# Side-chain recognition between a minibinder and the ferric uptake regulation protein

The target is the ferric uptake regulation protein from Gammaproteobacteria.

Target sequence: MSMDNLAFESGHNHQHCIDQALQQARTLCKERQQRLTPVRELVLKLIWQSHQPIGAYELLPALAEAGFNSAPPTVYRALEFLQEQGFVHRIASLNAFVGCPHPEDKHQGYFLICRNCHSTSELESAPVHETLKQSAAELGFSIEQETIEVTGLCPNCRNREGSDA

Starting minibinder sequence: QSLADLTDKEKVENVYRAFALEDDEAILEAAGGNPELARILYEGYQAYRRRQEEVEREYADGDAADEEAALAVIDQELSEFMMRQFRRFQ

Backbone model:
Amino acid sequence: MSMDNLAFESGHNHQHCIDQALQQARTLCKERQQRLTPVRELVLKLIWQSHQPIGAYELLPALAEAGFNSAPPTVYRALEFLQEQGFVHRIASLNAFVGCPHPEDKHQGYFLICRNCHSTSELESAPVHETLKQSAAELGFSIEQETIEVTGLCPNCRNREGSDA
Amino acid sequence: QSLADLTDKEKVENVYRAFALEDDEAILEAAGGNPELARILYEGYQAYRRRQEEVEREYADGDAADEEAALAVIDQELSEFMMRQFRRFQ
Repeated sequence: MSMDNLAFESGHNHQHCIDQALQQARTLCKERQQRLTPVRELVLKLIWQSHQPIGAYELLPALAEAGFNSAPPTVYRALEFLQEQGFVHRIASLNAFVGCPHPEDKHQGYFLICRNCHSTSELESAPVHETLKQSAAELGFSIEQETIEVTGLCPNCRNREGSDA
Repeated sequence: QSLADLTDKEKVENVYRAFALEDDEAILEAAGGNPELARILYEGYQAYRRRQEEVEREYADGDAADEEAALAVIDQELSEFMMRQFRRFQ
């Protein structure tokens, strides 16, 4: 059992994760000479506050509540920036977004997605990537982008299907 | 779903969603299956994106609130443009 694996665990301090993600974004934007505007910061915060991947349209009411222009282009511009900086990942099969815990290493995420509660964890990717790289090289194919999303049951939902909760 | 069943706001929201997906099939569906309308919406969206980028460059070292106000004008113009195109193609 991995001692560093907090995936799918209930009861972690979610506010702490949010605070860390926001501080990372401020630091990285300063280092990269990028502007983390109040709208961009709020969108990132809302994505991290969500316990499941959140869609762009679902962010509109919270922007309005905070006094920002809540038109869809405002959200999509912010999401485009956050993706470009590596702060969020888009989950293509859900058309939704999750926060990236390692934005310093701009990367494409590999995801495990619970079909029941939609909780999402980023998979440790190195062995999978090396297998794909080798297979592609045998065909002379140059990999430019990977999208890997795996649907299943998280431990909590698997336990509920195996017991009367 | 037929365009006739949607409000103007819903039509515009479907277009924004389709462009966020960068999916030609979704763009055509948001245009009610009409390829000429889809092309017009796509070209109009790209023109407004260029204007948005110009505002972002202009305000790069300015007040974020002033930038958001300028972008809100462009956002409204894009929505009005889309509504006009939907009415033309009814």

All structures here are modelled, and every binding outcome is a prediction drawn from them, not a measurement.

## Helices 4 and 1 of the binder

The first step is Ala72Pro. Carrying this mutation, the design is predicted to bind far more weakly than the starting sequence, which remains the current lead. Ala72 lies in helix 4 and only grazes the target's Asn69, and the proline variant cannot be placed on the target with confidence. Proline lacks the amide hydrogen that a helix needs for its backbone hydrogen bonds, so distortion of helix 4 is a likelier cause than the loss of so light a contact.

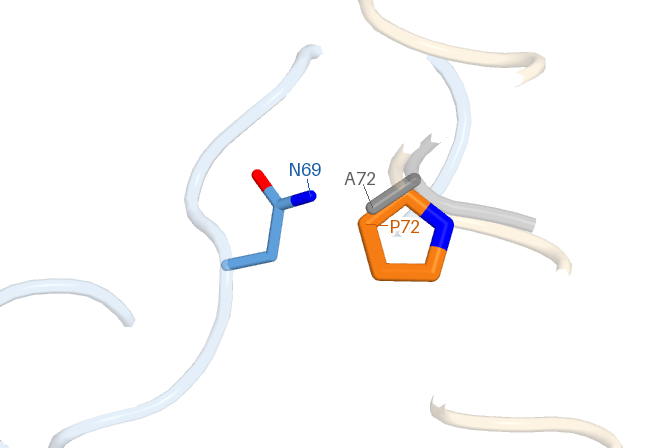
Ala72Pro is shown beside the target's Asn69, with the old side chain in gray, the new one in orange and the target in blue. In every panel, a dashed line is a polar contact in that particular model; the discussion ignores those that don't recur across predictions.

The second step pairs Tyr16Lys with Leu21Ile, both in helix 1. In their presence, modelled binding appears greatly diminished, and neither is kept. In the current lead, Tyr16 rests against the target's Pro72 and Pro73, while Leu21 brushes its Arg90 and Asn95. The variant gives no reliable binding arrangement. A flexible, charged lysine is plausibly a poor substitute for an aromatic ring lying against prolines, although the isoleucine may share the blame.

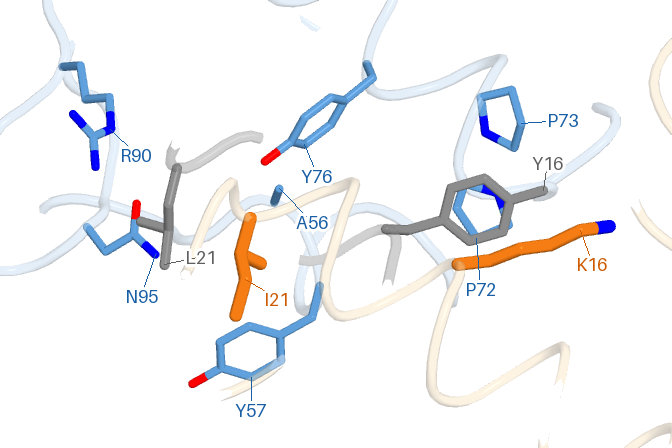
Tyr16Lys and Leu21Ile are shown with target residues including Pro72, Pro73, Tyr76, Arg90 and Asn95.

The third step combines Tyr16Asn with Glu67Asp. In terms of predicted binding, the pair is a setback from the current lead and is dropped. Asparagine removes the ring that covers the target's prolines, and aspartate shortens the helix 4 side chain that forms a salt bridge with the target's Arg35. Either could matter, and the modelled complex is too uncertain to show which contacts survive.

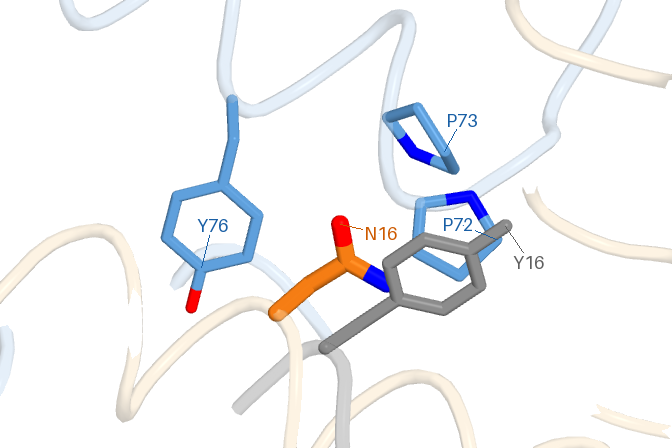
Tyr16Asn is shown with the target's Pro72, Pro73 and Tyr76.

## Helix 4 beside the target's Thr37 and Arg77

The fourth step is Glu68Asp. Benchmarked against the current lead, this variant ranks higher for predicted binding and takes its place. Glu68 makes only glancing contact with the target's Val39. Asp68 fits against both Thr37 and Val39 of the target, hydrogen bonding to Thr37 and to the backbone of Val39. Nearby, the binder's Ala64 comes to rest on Thr37, and its Ala72 gains packing and a backbone hydrogen bond with the target's Asn69.

Val39 sits near the start of a target helix, where backbone amides are often free to bind a carboxylate. The shorter acid probably places its charge at a better distance for this, and it has less flexibility to lose on binding.

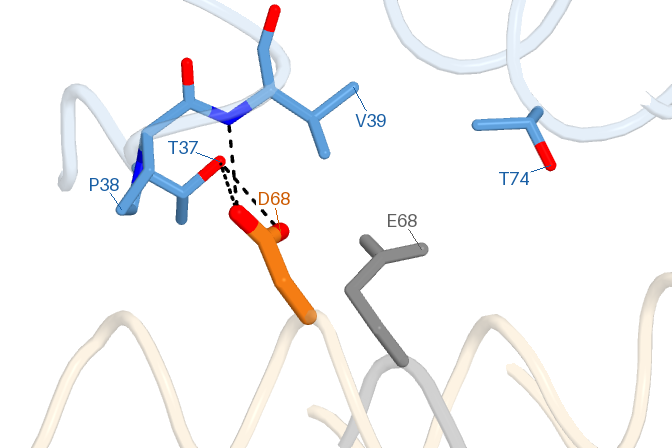
Glu68Asp is shown with the target's Thr37, Pro38, Val39 and Thr74.

The fifth step is Leu71Ser. Calculations indicate that it strongly favors complex formation, and it joins Asp68 in the current lead. Leu71 lies against the target's Arg77, whereas Ser71 hardly reaches it. No new contact accounts for the gain. One possibility is that the bulky, nonpolar leucine crowds an arginine that is better served by water and polar partners, such as the binder's Asp75.

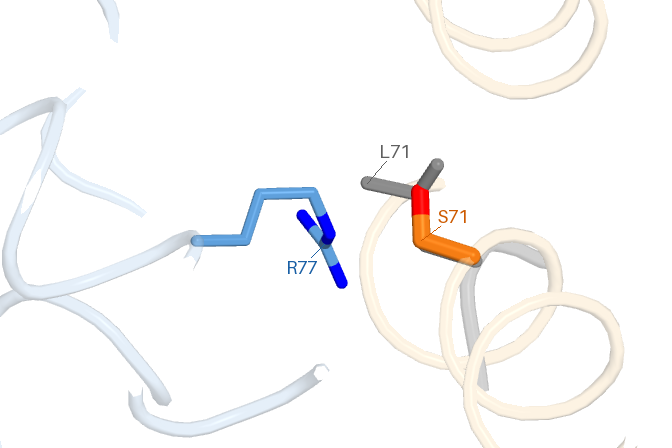
Leu71Ser is shown with the target's Arg77.

## Helix 1 and the target's tyrosines and prolines

The sixth step introduces Lys9Leu and Glu13Asn. The binder bearing both is predicted to outperform the current lead, and both are carried forward. Lys9 and Glu13 each lean on the target's Tyr57 alone. Leu9 keeps that contact and extends to the target's Leu60 and Pro72. Asn13 also keeps it, adds the target's Pro72 and Tyr76, and hydrogen bonds to Tyr76.

Elsewhere, the binder's Glu10 meets Tyr57 and its Tyr48 hydrogen bonds to the target's Arg77, while its Ala72 loses the hydrogen bond to Asn69. A leucine and a compact, neutral amide seem better suited to this largely nonpolar patch than two long, charged side chains, but their contributions cannot be separated.

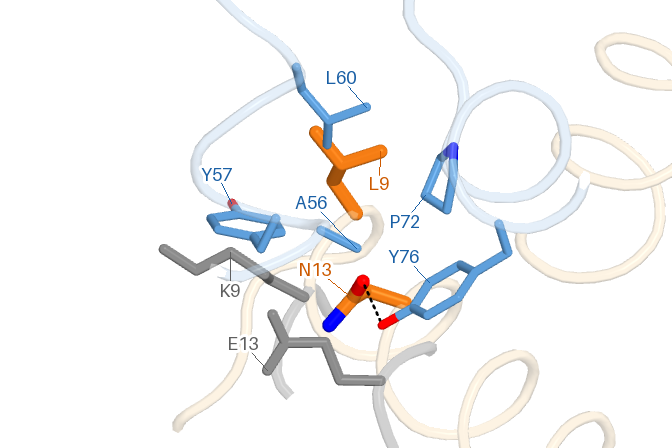
Lys9Leu and Glu13Asn are shown with the target's Ala56, Tyr57, Leu60, Pro72 and Tyr76.

The seventh step couples Tyr16Phe with the loop mutation Gly62Ala. Carrying these, the design is expected to bind about as well as the current lead, which stays in place. Phe16 covers the target's Pro73 and Tyr76, as Tyr16 now does, and Ala62 preserves the backbone hydrogen bond from Gly62 to the target's Arg35. The binder's Arg17 and Ser79 gain contacts with the target's Asn95 and Pro73, respectively, while its Tyr48 loses the bond to Arg77 and its Leu78 leaves Pro73. These exchanges may roughly cancel.

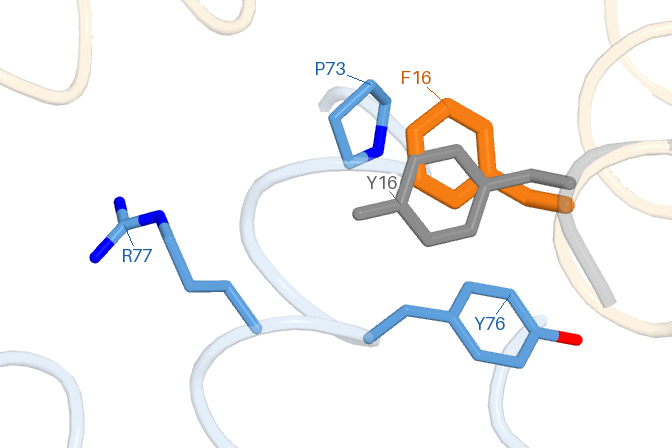
Tyr16Phe is shown with the target's Pro73, Tyr76 and Arg77.

The eighth step is Tyr16Phe alone. In its presence, computed binding appears essentially unaffected, and the current lead keeps tyrosine. The ring again lies on the target's Pro73 and Tyr76, with the same gain at the binder's Arg17 and the same losses at Tyr48 and Leu78. The hydroxyl therefore seems dispensable. The earlier lysine and asparagine variants suggest that the ring itself matters, though each carries a second mutation.

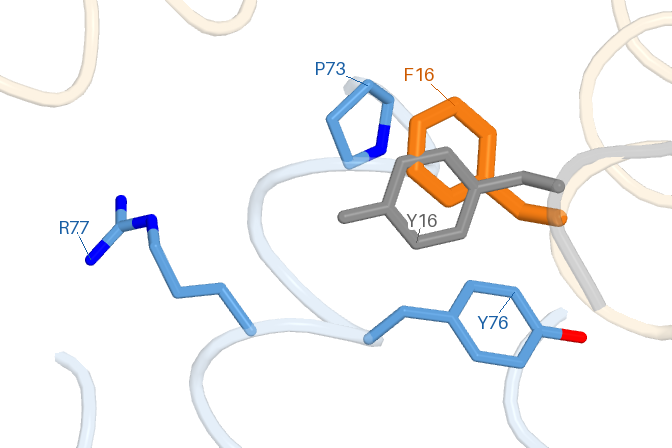
The Tyr16Phe side chains are drawn alongside Pro73, Tyr76 and Arg77 of the target.

## Positions in helices 1 and 3 away from the contact surface

The ninth step is Phe19Leu, in helix 1. In terms of predicted binding, it is neither a gain nor a loss, and it is not adopted. Neither side chain makes lasting contact with the target, although the binder's Arg17 again picks up the target's Asn95. A smaller hydrophobic residue appears adequate here.

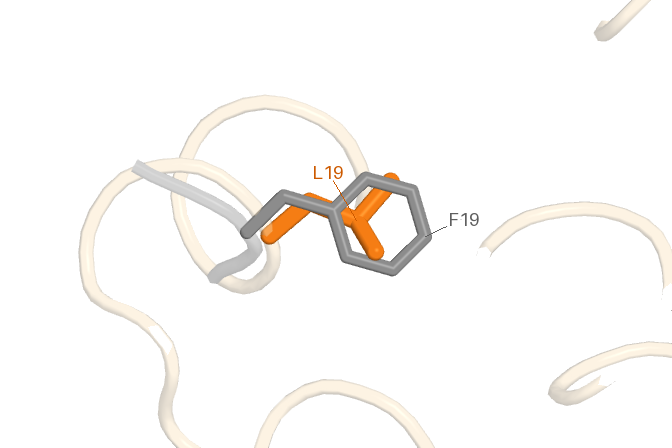
Phe19Leu is shown with no target residue close enough to be drawn.

The tenth step is Val55Ile, in helix 3. Benchmarked against the current lead, this variant ranks far lower for predicted binding and is discarded. Neither residue engages the target consistently, and the only contact change is a restored backbone hydrogen bond between the binder's Ala72 and the target's Asn69. The contacts do not explain the loss. The extra carbon might disturb the packing of the binder's own helices.

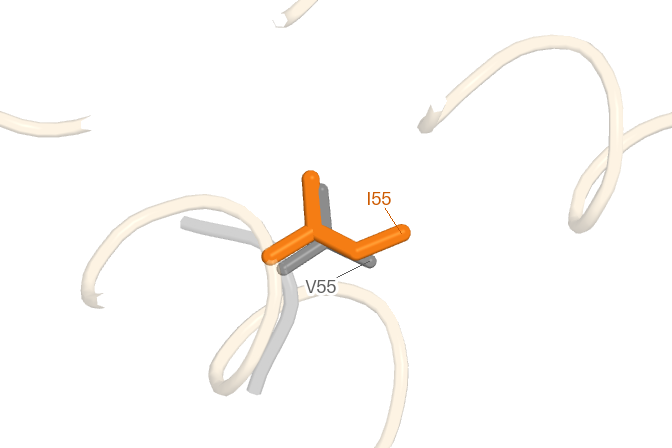
Val55Ile is shown without target residues, as none lies near enough to draw.

## Around the target's Arg35 and Arg77

The eleventh step is Ala60Val, in the loop between helices 3 and 4. Calculations indicate that it is about neutral toward complex formation, so alanine stays. Both residues merely skim the target's Arg35, and the added bulk apparently finds nothing to fill.

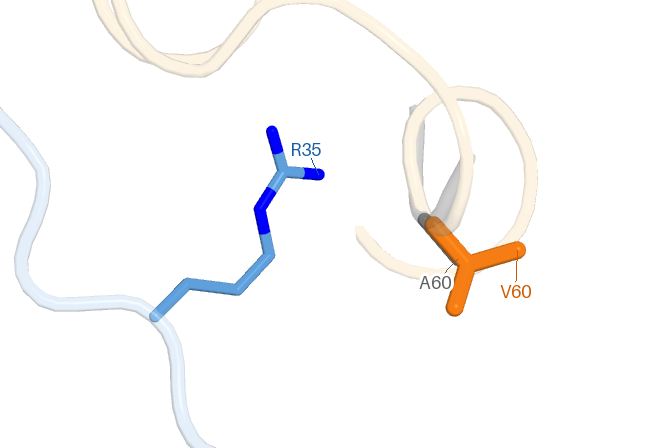
Ala60Val is shown with the target's Arg35.

The twelfth step is Asp75Leu, in helix 4. The binder bearing it is predicted to underperform the current lead by a wide margin and is set aside. Asp75 sits against the target's Pro73 and Thr74, hydrogen bonds to Thr74 and forms a salt bridge with Arg77. Leu75 touches the target's Asn69, Ala71 and Pro73 but can make neither polar interaction.

The change also spreads. The binder's Tyr16 and Ala20 gain contacts with the target's Pro72 and Tyr76, respectively, and its Glu56 forms a salt bridge with Arg77, but its Leu9 loses Tyr57, Leu60 and Pro72. New packing and a substitute salt bridge seemingly cannot make up for the aspartate's interactions and the lost grip of Leu9.

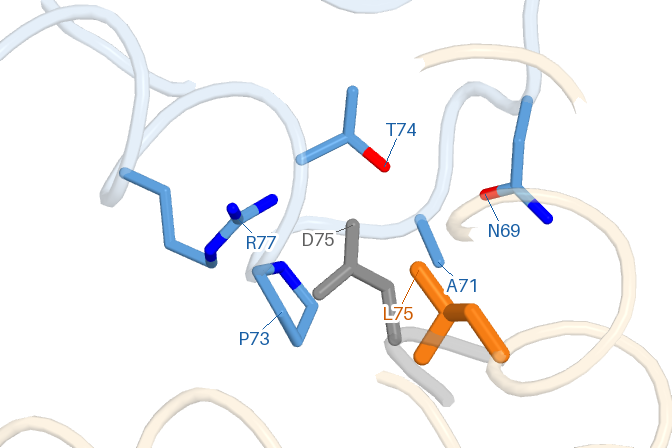
Asp75Leu is shown with the target's Asn69, Ala71, Pro73, Thr74 and Arg77.

The thirteenth step is Ala64Glu, early in helix 4. Carrying it, the design is predicted to bind much like the current lead, which is retained. Glu64 keeps alanine's contact with the target's Thr37 and also lies along Arg35, to which the binder's Ala60 gains a backbone hydrogen bond. The new acid forms no salt bridge, perhaps because the binder's Glu67 already pairs with that arginine.

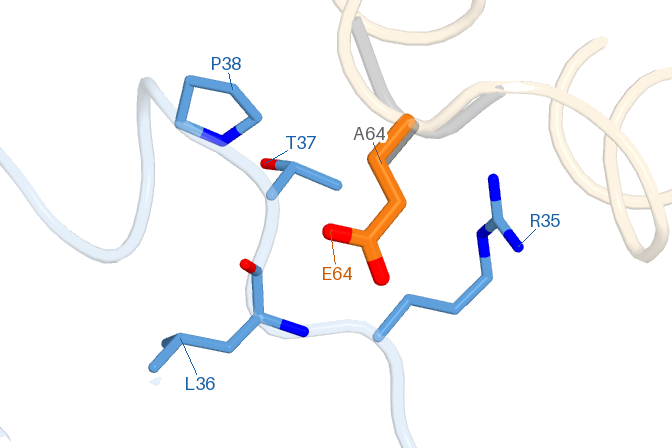
Ala64Glu is shown with the target's Arg35, Leu36, Thr37 and Pro38.

The fourteenth step is Asp75Gln. In its presence, modelled binding appears sharply diminished, and aspartate stays. Whereas Asp75 links the target's Thr74 and Arg77, the glutamine variant settles into no dependable position on the target. Glutamine can form hydrogen bonds, but it is longer and uncharged. Together with the leucine result, this suggests that the site needs a short carboxylate, and that neither polarity nor packing alone will do.

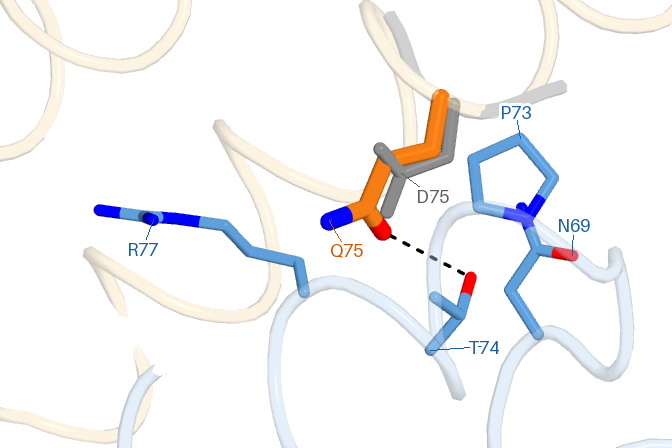
Asp75Gln is shown with the target's Asn69, Pro73, Thr74 and Arg77.

The fifteenth step is Ala60Glu. In terms of predicted binding, it is roughly level with the current lead and is not kept. Like alanine and valine, glutamate at this loop position makes only faint contact with the target's Arg35. An opposite charge nearby probably adds little unless it is oriented to form a pair.

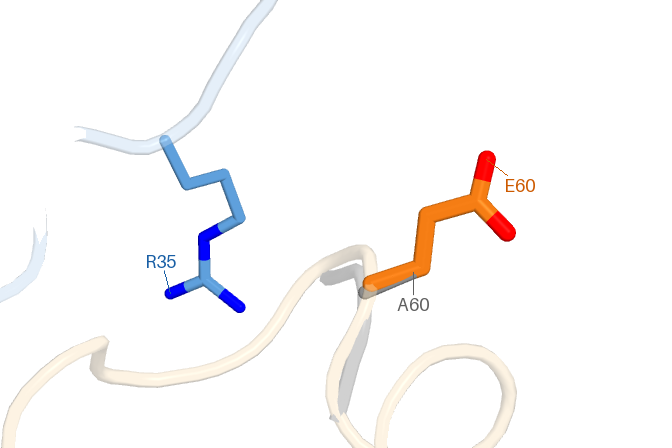
Ala60Glu is shown with the target's Arg35.

## The interface as a whole

The best design overall carries Lys9Leu, Glu13Asn, Glu68Asp and Leu71Ser. It ranks far above the starting sequence for predicted binding, and its interface is modelled with confidence.

Final sequence: QSLADLTDLEKVNNVYRAFALEDDEAILEAAGGNPELARILYEGYQAYRRRQEEVEREYADGDAADEDAASAVIDQELSEFMMRQFRRFQ

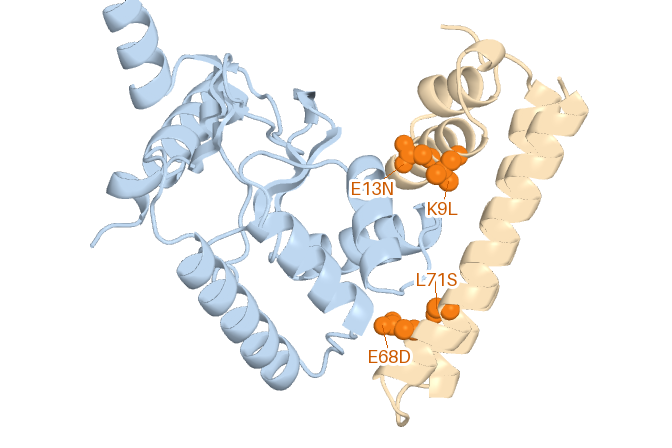
The whole final complex is shown with the target in pale blue, the binder in pale orange and the side chains that differ from the start as orange spheres.

On helix 4, the predictions favor two short acids: Asp68 for the target's Thr37 and Val39 backbone, and Asp75 for its Thr74 and Arg77. They also favor a small, polar serine over leucine at binder position 71, beside Arg77. In the model, the binder's Tyr48 and Gln52 also contact that arginine, its Arg49 pairs with the target's Glu80, and its Tyr59, Gly62 and Glu67 hold the target's Arg35.

On helix 1, the predictions favor uncharged side chains against the target's tyrosines and prolines: Leu9 and Asn13 taken together, and an aromatic ring, either tyrosine or phenylalanine, at position 16. They show no benefit from the larger or acidic residues tried at binder positions 60 and 64. They argue against proline at position 72, against removing the charge of Asp75, and against enlarging Val55 to isoleucine, even though that residue has no lasting contact with the target.